The starting design is a nanobody (VHH) modelled against the mRNA interferase HigB from Cytophagales. All structures and outcomes here are predicted by computation, and none has been measured. Residues are numbered sequentially along each chain, not by an antibody scheme.

Target: MNVISYATIREYYEAHATAKPYLIDWYKITRKAQWNSVQAIRQDFPKAEMVVDGKVVFNMKANDYRLVALVWFKAKRVYVLWIGTHAEYSKIEIKDL

Starting nanobody: EVQLLESGGGEVQPGGSLRLSCAASGFTVSSYDMSWYRQAPGKQREWVSTIATDGDTAYAESVKGRFTISRDNAKNTLYLQMSSLRAEDTAVYYCAREIGDDDDDDDLDKAGVWGQGTLVTVKP

The two are predicted to dock like this:
């Protein structure tokens, strides 16, 4: 999958060092993945959840961090919309990302 | 040398329109996925829109129906047409060349190419 973008991930983990190994692992797996369905995503990330309009929530470090991405299966693209903690995730509206 | 230069930012009233431009040098814009991002003060930089090499477009939900991404291959320039502007659209807007498929998979220090940004302010 083409991940848009690594810079978004790097900005987050440079400010949040604890998240770094998990975000790098997510990027490496996702960049090499060939997802054509949510089921394919769940083979790589078993706790991933499809939420709304092609948006997928990835849970990291035992649910401490969440990454929200728009997954465009046809174009093989993944757009990183939001990264944050579980507590911050409870305060956002995913449909508005 | 690869460079991106944004322009067209400024102050507008709510409901107004602006067209942002991003002049590219050192590469061909149609050979890469090209994106717009924005960053409001104290907030995380957020994705706004992408135009893919095949011409397909994608938009963040917050801007769908109001913003249009395009490119002019003859001018080697990326555009963002913004309309129905709102106070929450106030941000520094950046254009970016996304990482291509032929890049080294193990190069974690590699980042896309970014411009310096252009400020858009929507005032009441």
């Amino acid at each position: 999958m083409n991940v848009i973008s690594y810079a978004t991930i790097r900005e987050y983990y440079e400010a949040h060092a604890t998240a770094k190994p998990y975000l790098i692992d997510w990027y490496k797996i996702t960049r090499k993945a060939q997802w054509n369905s949510v089921q394919a995503i769940r083979q790589d990330f078993p706790k991933a959840e499809m939420v709304v309009d092609g948006k997928v929530v990835f849970n990291m470090k035992a649910n401490d961090y969440r990454l929200v991405a728009l997954v465009w299966f046809k174009a093989k693209r993944v757009y990183v919309l939001w990264i944050g903690t579980h507590a911050e995730y409870s305060k956002i509206e995913i449909k508005d990302l | 040398e690869v460079q991106l230069l944004e322009s067209g930012g400024g102050e507008v009233q709510p409901g107004g329109s602006l067209r942002l431009s991003c002049a590219a040098s050192g590469f061909t814009v149609s050979s890469y996925d090209m994106s717009w991002y924005r960053q409001a003060p104290g907030k995380q930089r957020e994705w706004v829109s992408t135009i893919a090499t095949d011409g397909d477009t994608a938009y963040a939900e917050s801007v769908k129906g109001r913003f249009t991404i395009s490119r002019d291959n003859a001018k080697n320039t990326l555009y963002l047409q913004m309309s129905s502007l709102r106070a929450e659209d106030t941000a520094v807007y950046y254009c970016a060349r996304e990482i291509g498929d032929d890049d080294d998979d193990d190069d974690l220090d590699k980042a896309g190419v970014w411009g310096q940004g252009t400020l858009v302010t929507v005032k009441p």

The binder lays W47, T50, D56 and A58 across a hydrophobic patch formed by target strand residues W72, Y79 and L81. Nearby, its D33 forms a salt bridge with target R77 and a hydrogen bond to target N2. The acidic CDR3 reaches the target's helices around Y6, Y27, K28 and R31, while framework R45 and W114 meet target E11 and A7, respectively. Each mutant is made from the best design so far, the incumbent, and compared with it.

What happens when T50Y and T57L in CDR2 are combined with A111E in CDR3? Predicted affinity decreases sharply. Binder T50 originally rests on target Y79, while T57 and A111 only graze target W72 and R10. The mutant cannot be placed reliably. Tyrosine may crowd the strand patch, but the effects of the three mutations cannot be separated.

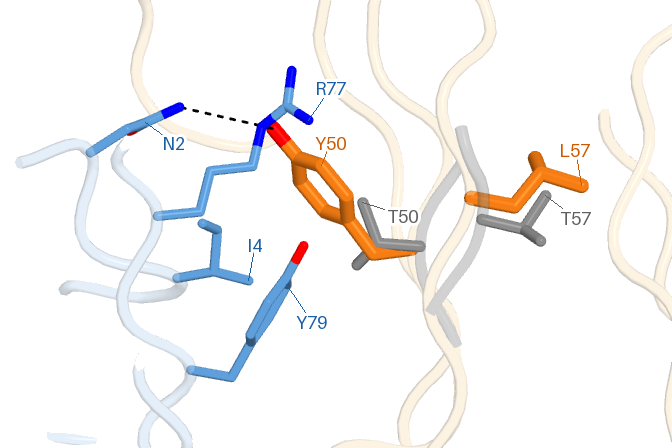
T50Y and T57L are shown with old side chains in gray, new ones in orange, and target N2, I4, R77 and Y79 in blue. Only one of the repeated predictions is pictured each time, with dashes for its possible hydrogen bonds; a bond that most other predictions lack is treated as absent in the text.

Does it matter if two CDR3 acids are lengthened, through D104E and D105E? Predicted binding is about the same, so the incumbent stays. Position 104 loses a faint contact with target R31. Position 105 trades its salt bridge with R31 for one with target K32 and leans on K28, suggesting that this basic helix offers an acid comparable partners.

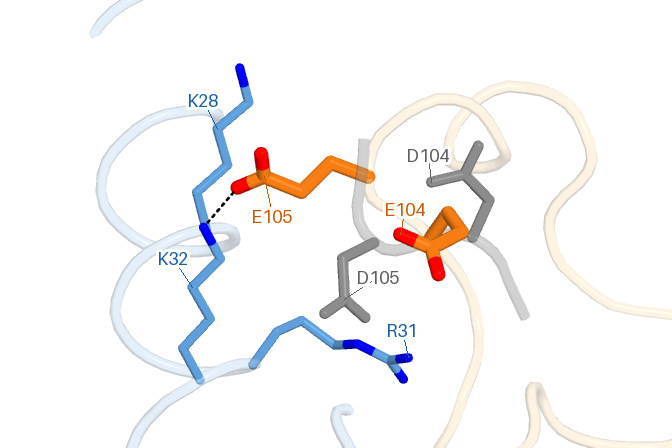
D105E and D104E appear beside target K28, R31 and K32.

How does T53I in CDR2 fare? It is roughly level by the score and is not kept. Threonine only brushes target R77, and isoleucine finds no lasting partner. Elsewhere, binder Q44 gains a hydrogen bond to the backbone of target I83 and R45 settles against target E11, without evident benefit.

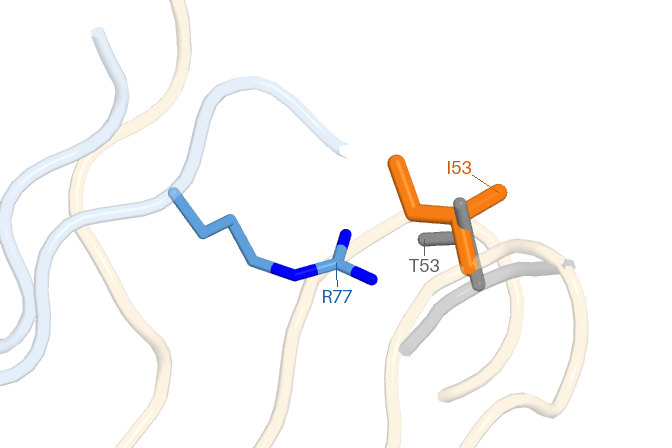
T53I is drawn with target R77.

What does removing a CDR3 charge with D106S do? Predicted affinity hardly moves, and the starting design stands. Neither aspartate nor serine holds on to the target, which probably explains the indifference, although binder D109 picks up a backbone hydrogen bond with target R10.

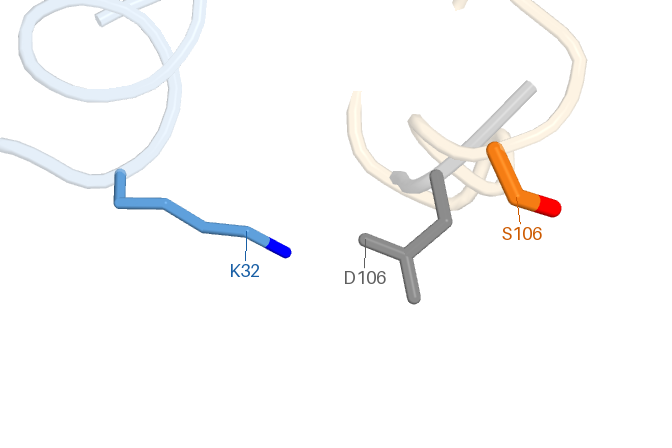
D106S is shown with target K32.

What if G112H gives a CDR3 glycine a side chain? The mutant is about even by the score and is set aside. Where glycine had no regular partner, histidine lies against target Y6 and A7 and hydrogen-bonds to the A7 backbone. Other contacts shift too: binder D105 gains a salt bridge with target K32, but W47 exchanges target L81 for I4, and T50 leaves target Y79. The gains and losses may cancel.

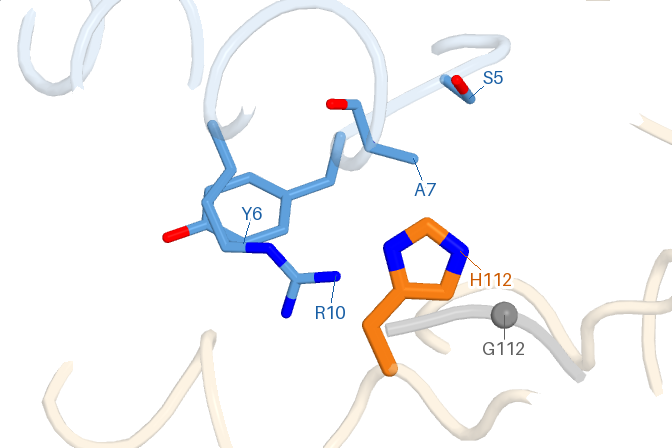
G112H appears with target S5, Y6, A7 and R10.

Does swapping a hydroxyl for a methyl group, in T53V, make a difference? Predicted binding is essentially unchanged, and threonine stays. The similarly shaped valine skims target R77 just as lightly, and a new salt bridge between binder D105 and target K32 brings no clear advantage.

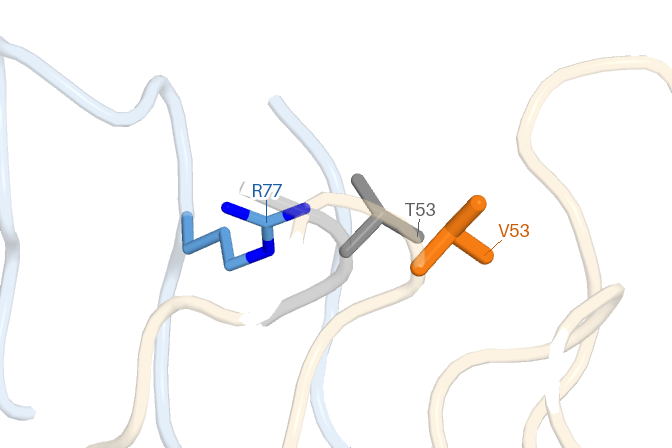
T53V is pictured beside target R77.

How does the strand patch respond to T50F? Predicted binding is weaker. Threonine sits against target Y79, whereas the phenylalanine mutant has no dependable placement. An aromatic ring might seem a natural partner for tyrosine, but this result and the earlier mutant containing T50Y suggest there is too little room.

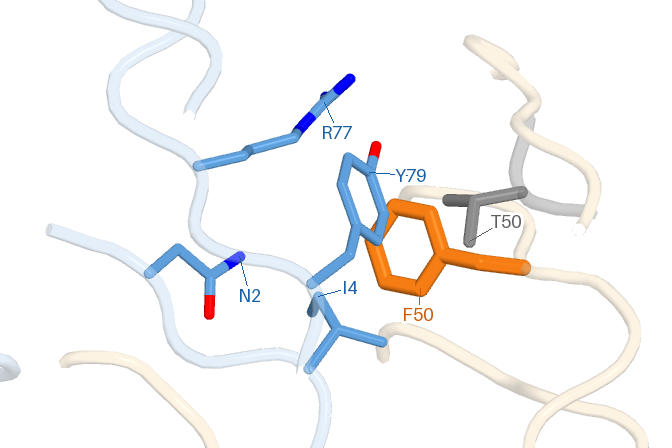
T50F is shown among target N2, I4, R77 and Y79.

What follows from D33W in CDR1? The mutant is far inferior by the score. Aspartate pairs with target R77 and hydrogen-bonds to N2, and with tryptophan the arrangement of the complex becomes uncertain. Lost charge, added bulk or both could be responsible.

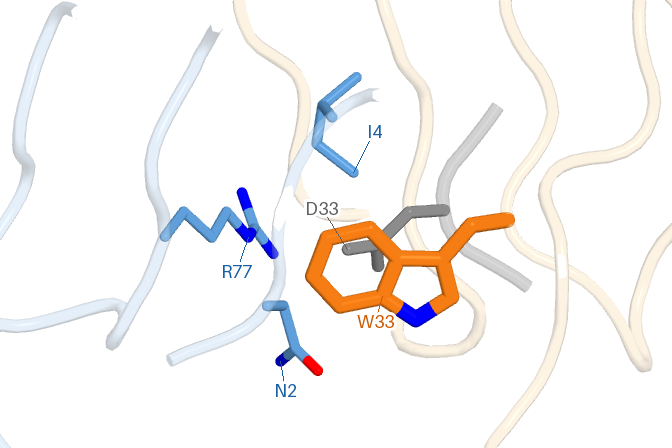
D33W is drawn with target N2, I4 and R77.

What about D56G together with A58P in CDR2? Predicted affinity increases, and this mutant becomes the incumbent. Glycine gives up the aspartate's contact with target W72, while proline keeps alanine's place against W72 and Y79. Binder T53 gains a hydrogen bond to target R77 as D33 loses its bond to target N2. Proline's compact ring may suit the aromatic surface, or removing an acid from beside it may help, but neither mutation is tested alone.

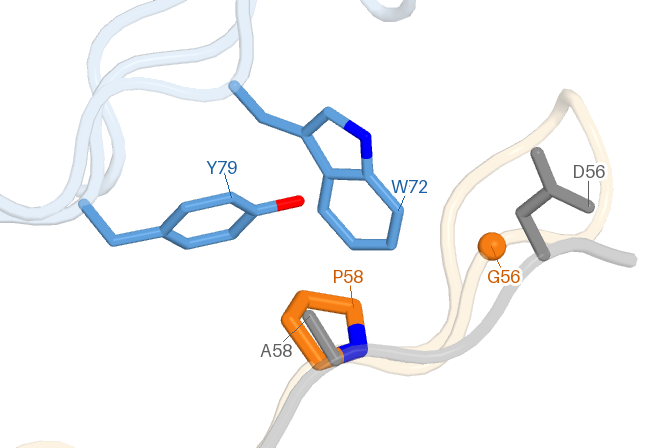
A58P and D56G appear with target W72 and Y79.

How do I99R, D101P and G112H act together in CDR3? Predicted binding is stronger, and all three are carried forward. In the incumbent, I99 no longer has a consistent partner, whereas arginine hydrogen-bonds to target Y27, despite approaching the similarly charged R31. Proline drops a marginal contact with target N2, and histidine adds contact with target A7. Since G112H alone made no difference in the starting design, the gain may come from the other mutations or from the combination.

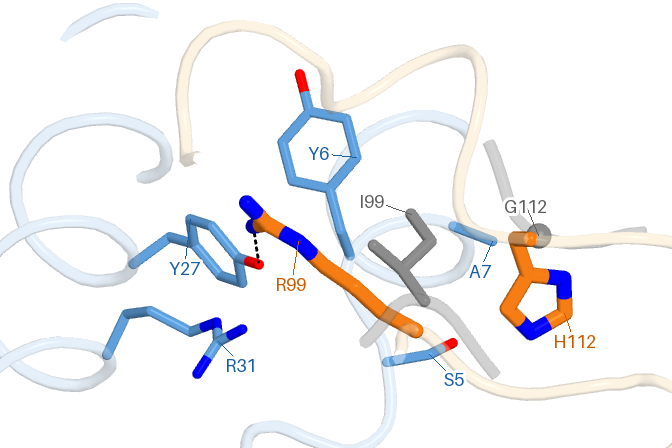
I99R and G112H are shown with target S5, Y6, A7, Y27 and R31.

What if that histidine becomes leucine, in H112L? Predicted affinity decreases, so histidine stays. Both side chains lie against target A7, and binder R99 even gains a backbone hydrogen bond with target N2. The contacts do not explain the decline.

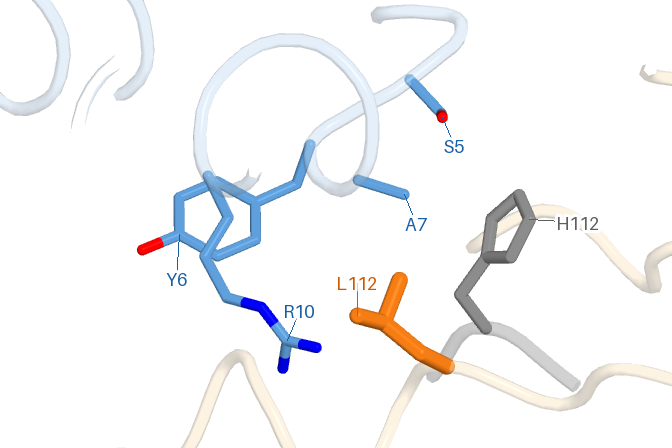
H112L is pictured with target S5, Y6, A7 and R10.

Where does pairing T57I in CDR2 with E98D in CDR3 lead? Predicted binding is much weaker. In the incumbent, T57 scarcely reaches target W72 and E98 rests against target I4, but the mutant yields no trustworthy complex. The shorter aspartate may fall short of I4, though isoleucine could also be at fault: both mutants with a larger hydrophobic residue at 57 fare badly.

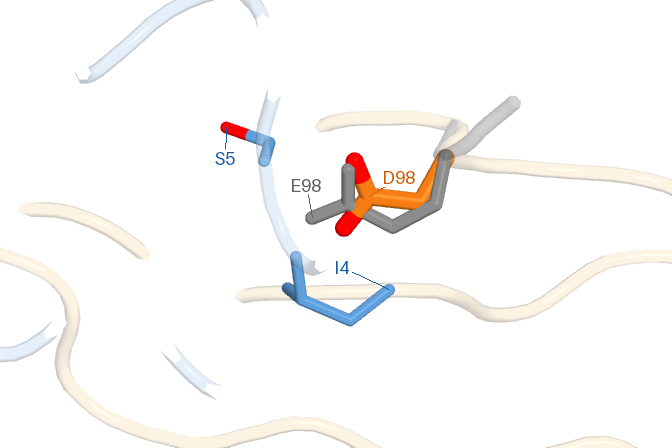
E98D is shown near target I4 and S5, with the mutant laid onto the earlier design's pose.

How does a small polar residue serve in CDR1, with D33S? Predicted affinity decreases steeply. The incumbent's aspartate lies against target R77 and forms a salt bridge with it, and the serine mutant cannot be positioned with confidence. Since small serine and large tryptophan both do poorly, the missing negative charge is the likeliest common cause.

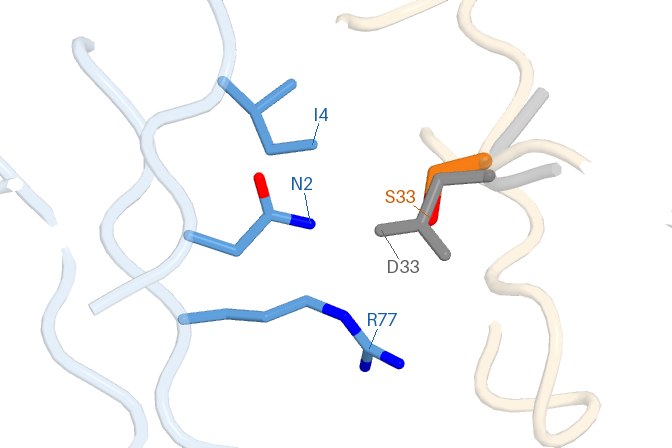
D33S appears with target N2, I4 and R77.

What comes of removing a CDR3 side chain with K110G? The mutant is superior by the score and takes over as incumbent. Neither lysine nor glycine engages the target steadily, but binder D109 now lies against target Y6, and R45 against target E11. The effect seems indirect, perhaps because glycine lets the loop settle differently.

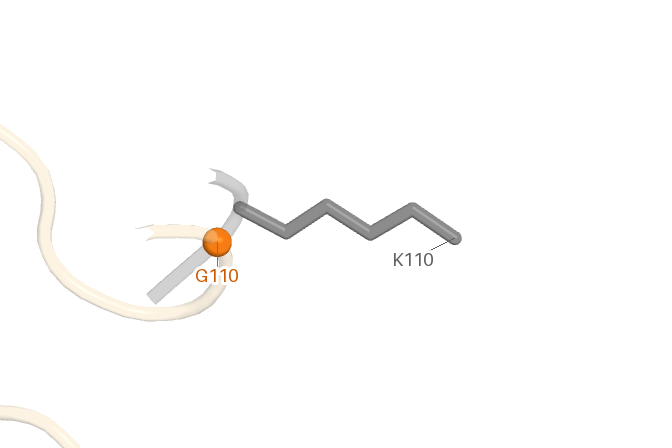
K110G is shown with no target residue close enough to be drawn.

What happens when P58Y brings an aromatic ring to the strand patch? Predicted binding is far weaker, and proline is retained. Tyrosine still meets target W72 and Y79 and also reaches A75, while binder D33 regains its hydrogen bond to target N2. However, binder A52 and T53 lose their hold on target R77, and R45 no longer lies against target E11. The larger ring may push CDR2 out of position.

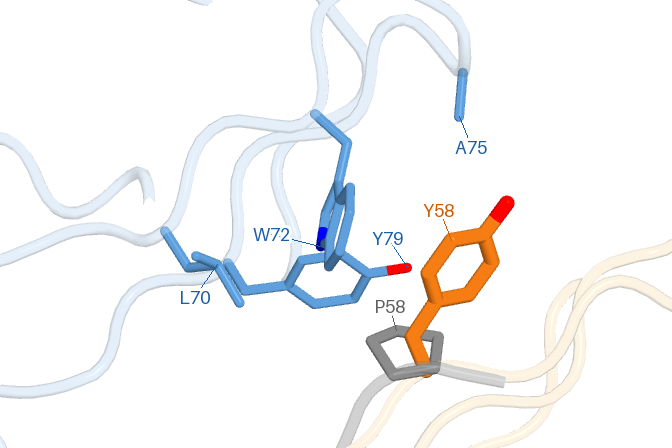
P58Y is drawn among target L70, W72, A75 and Y79.

Does one extra methylene in CDR3, from D109E, change anything? Predicted affinity increases, making this the new incumbent. Both acids touch target Y6 and form a salt bridge with R10. Glutamate's reach may allow better geometry, but the partners are the same and do not by themselves account for the gain.

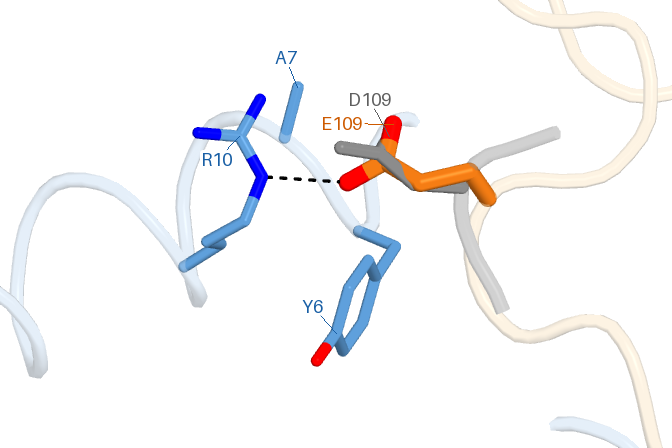
D109E appears beside target Y6, A7 and R10.

What if R99L is combined with the reversal E109D? This mutant is greatly inferior by the score and is dropped. Leucine removes the like-charge encounter with target R31, but also the contact with it, and makes a backbone hydrogen bond with target N2 instead. Aspartate keeps the salt bridge to target R10 but leaves Y6, and binder L108 loses its backbone hydrogen bond with target Y27. Undoing D109E probably costs something, and leucine may loosen the loop further.

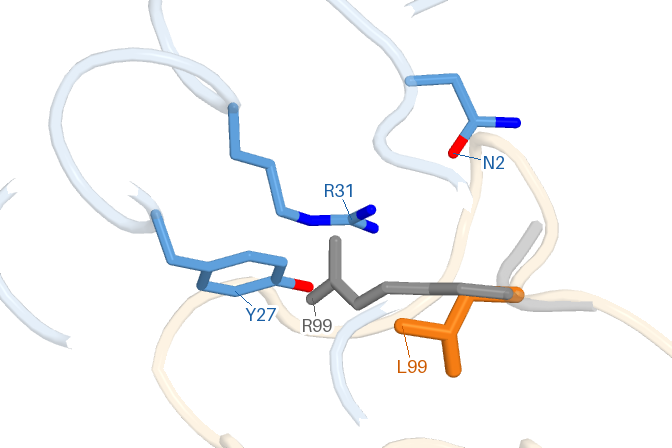
R99L is shown with target N2, Y27 and R31.

How does a branched aliphatic residue do on the strand patch, with P58L? Predicted affinity decreases greatly. Leucine keeps proline's partners, target W72 and Y79, and adds L70, yet binder A52, T53 and D54 all lose their interactions with target R77. As with tyrosine, extra bulk seems to widen the local contact at the expense of the neighbouring polar network.

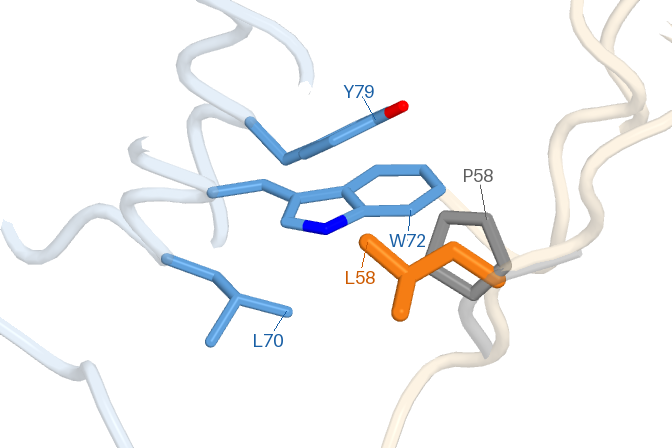
P58L is pictured with target L70, W72 and Y79.

The best design overall is the incumbent established by D109E, carrying D56G, A58P, I99R, D101P, D109E, K110G and G112H. Its predicted binding is far stronger than that of the starting design, and its interface is modelled with confidence.

Final nanobody: EVQLLESGGGEVQPGGSLRLSCAASGFTVSSYDMSWYRQAPGKQREWVSTIATDGGTPYAESVKGRFTISRDNAKNTLYLQMSSLRAEDTAVYYCARERGPDDDDDDLEGAHVWGQGTLVTVKP

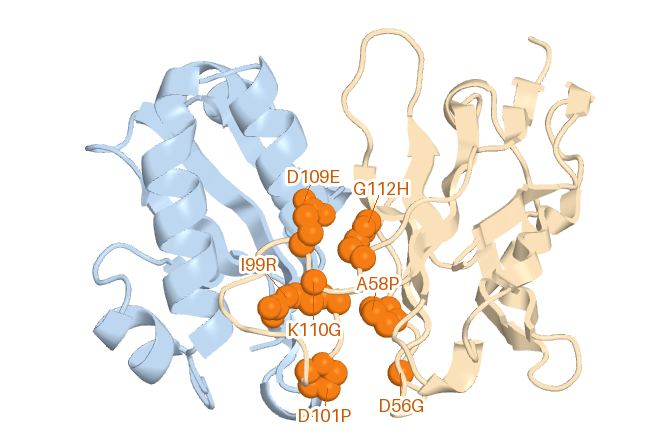
The whole final complex shows the target in pale blue and the binder in pale orange, with side chains that differ from the start as orange spheres.

The predictions favor a binder that surrounds target R77 and fits closely over the adjacent strands. Aspartate at binder position 33 is the clearest requirement, joined at R77 by A52, a hydrogen bond from T53 and a salt bridge from D54. Binder W47 covers target Y79 and L81, while positions 50 and 58 do best with compact side chains, here threonine and proline.

On the target's helices, the favored design pairs charges and covers exposed hydrophobic groups. Binder E109, D105 and R45 form salt bridges with target R10, R31 and E11, respectively. Binder L108 lies across target Y6, Y27 and K28, and W114 meets target A7. Beyond the helices, binder E98 rests on target I4, and E61 engages target K55 and the C-terminus. Within CDR3, the predictions prefer glutamate to aspartate at 109, glycine to lysine at 110, and histidine to leucine at 112. Arginine at 99 is supported only in combination with other mutations.

The predictions argue against removing the acid at 33, placing bulky residues at 50 or 58, and combining a hydrophobic residue at 57 with a shorter acid at 98. Added hydrophobic contact is not expected to help when it pulls CDR2 away from target R77.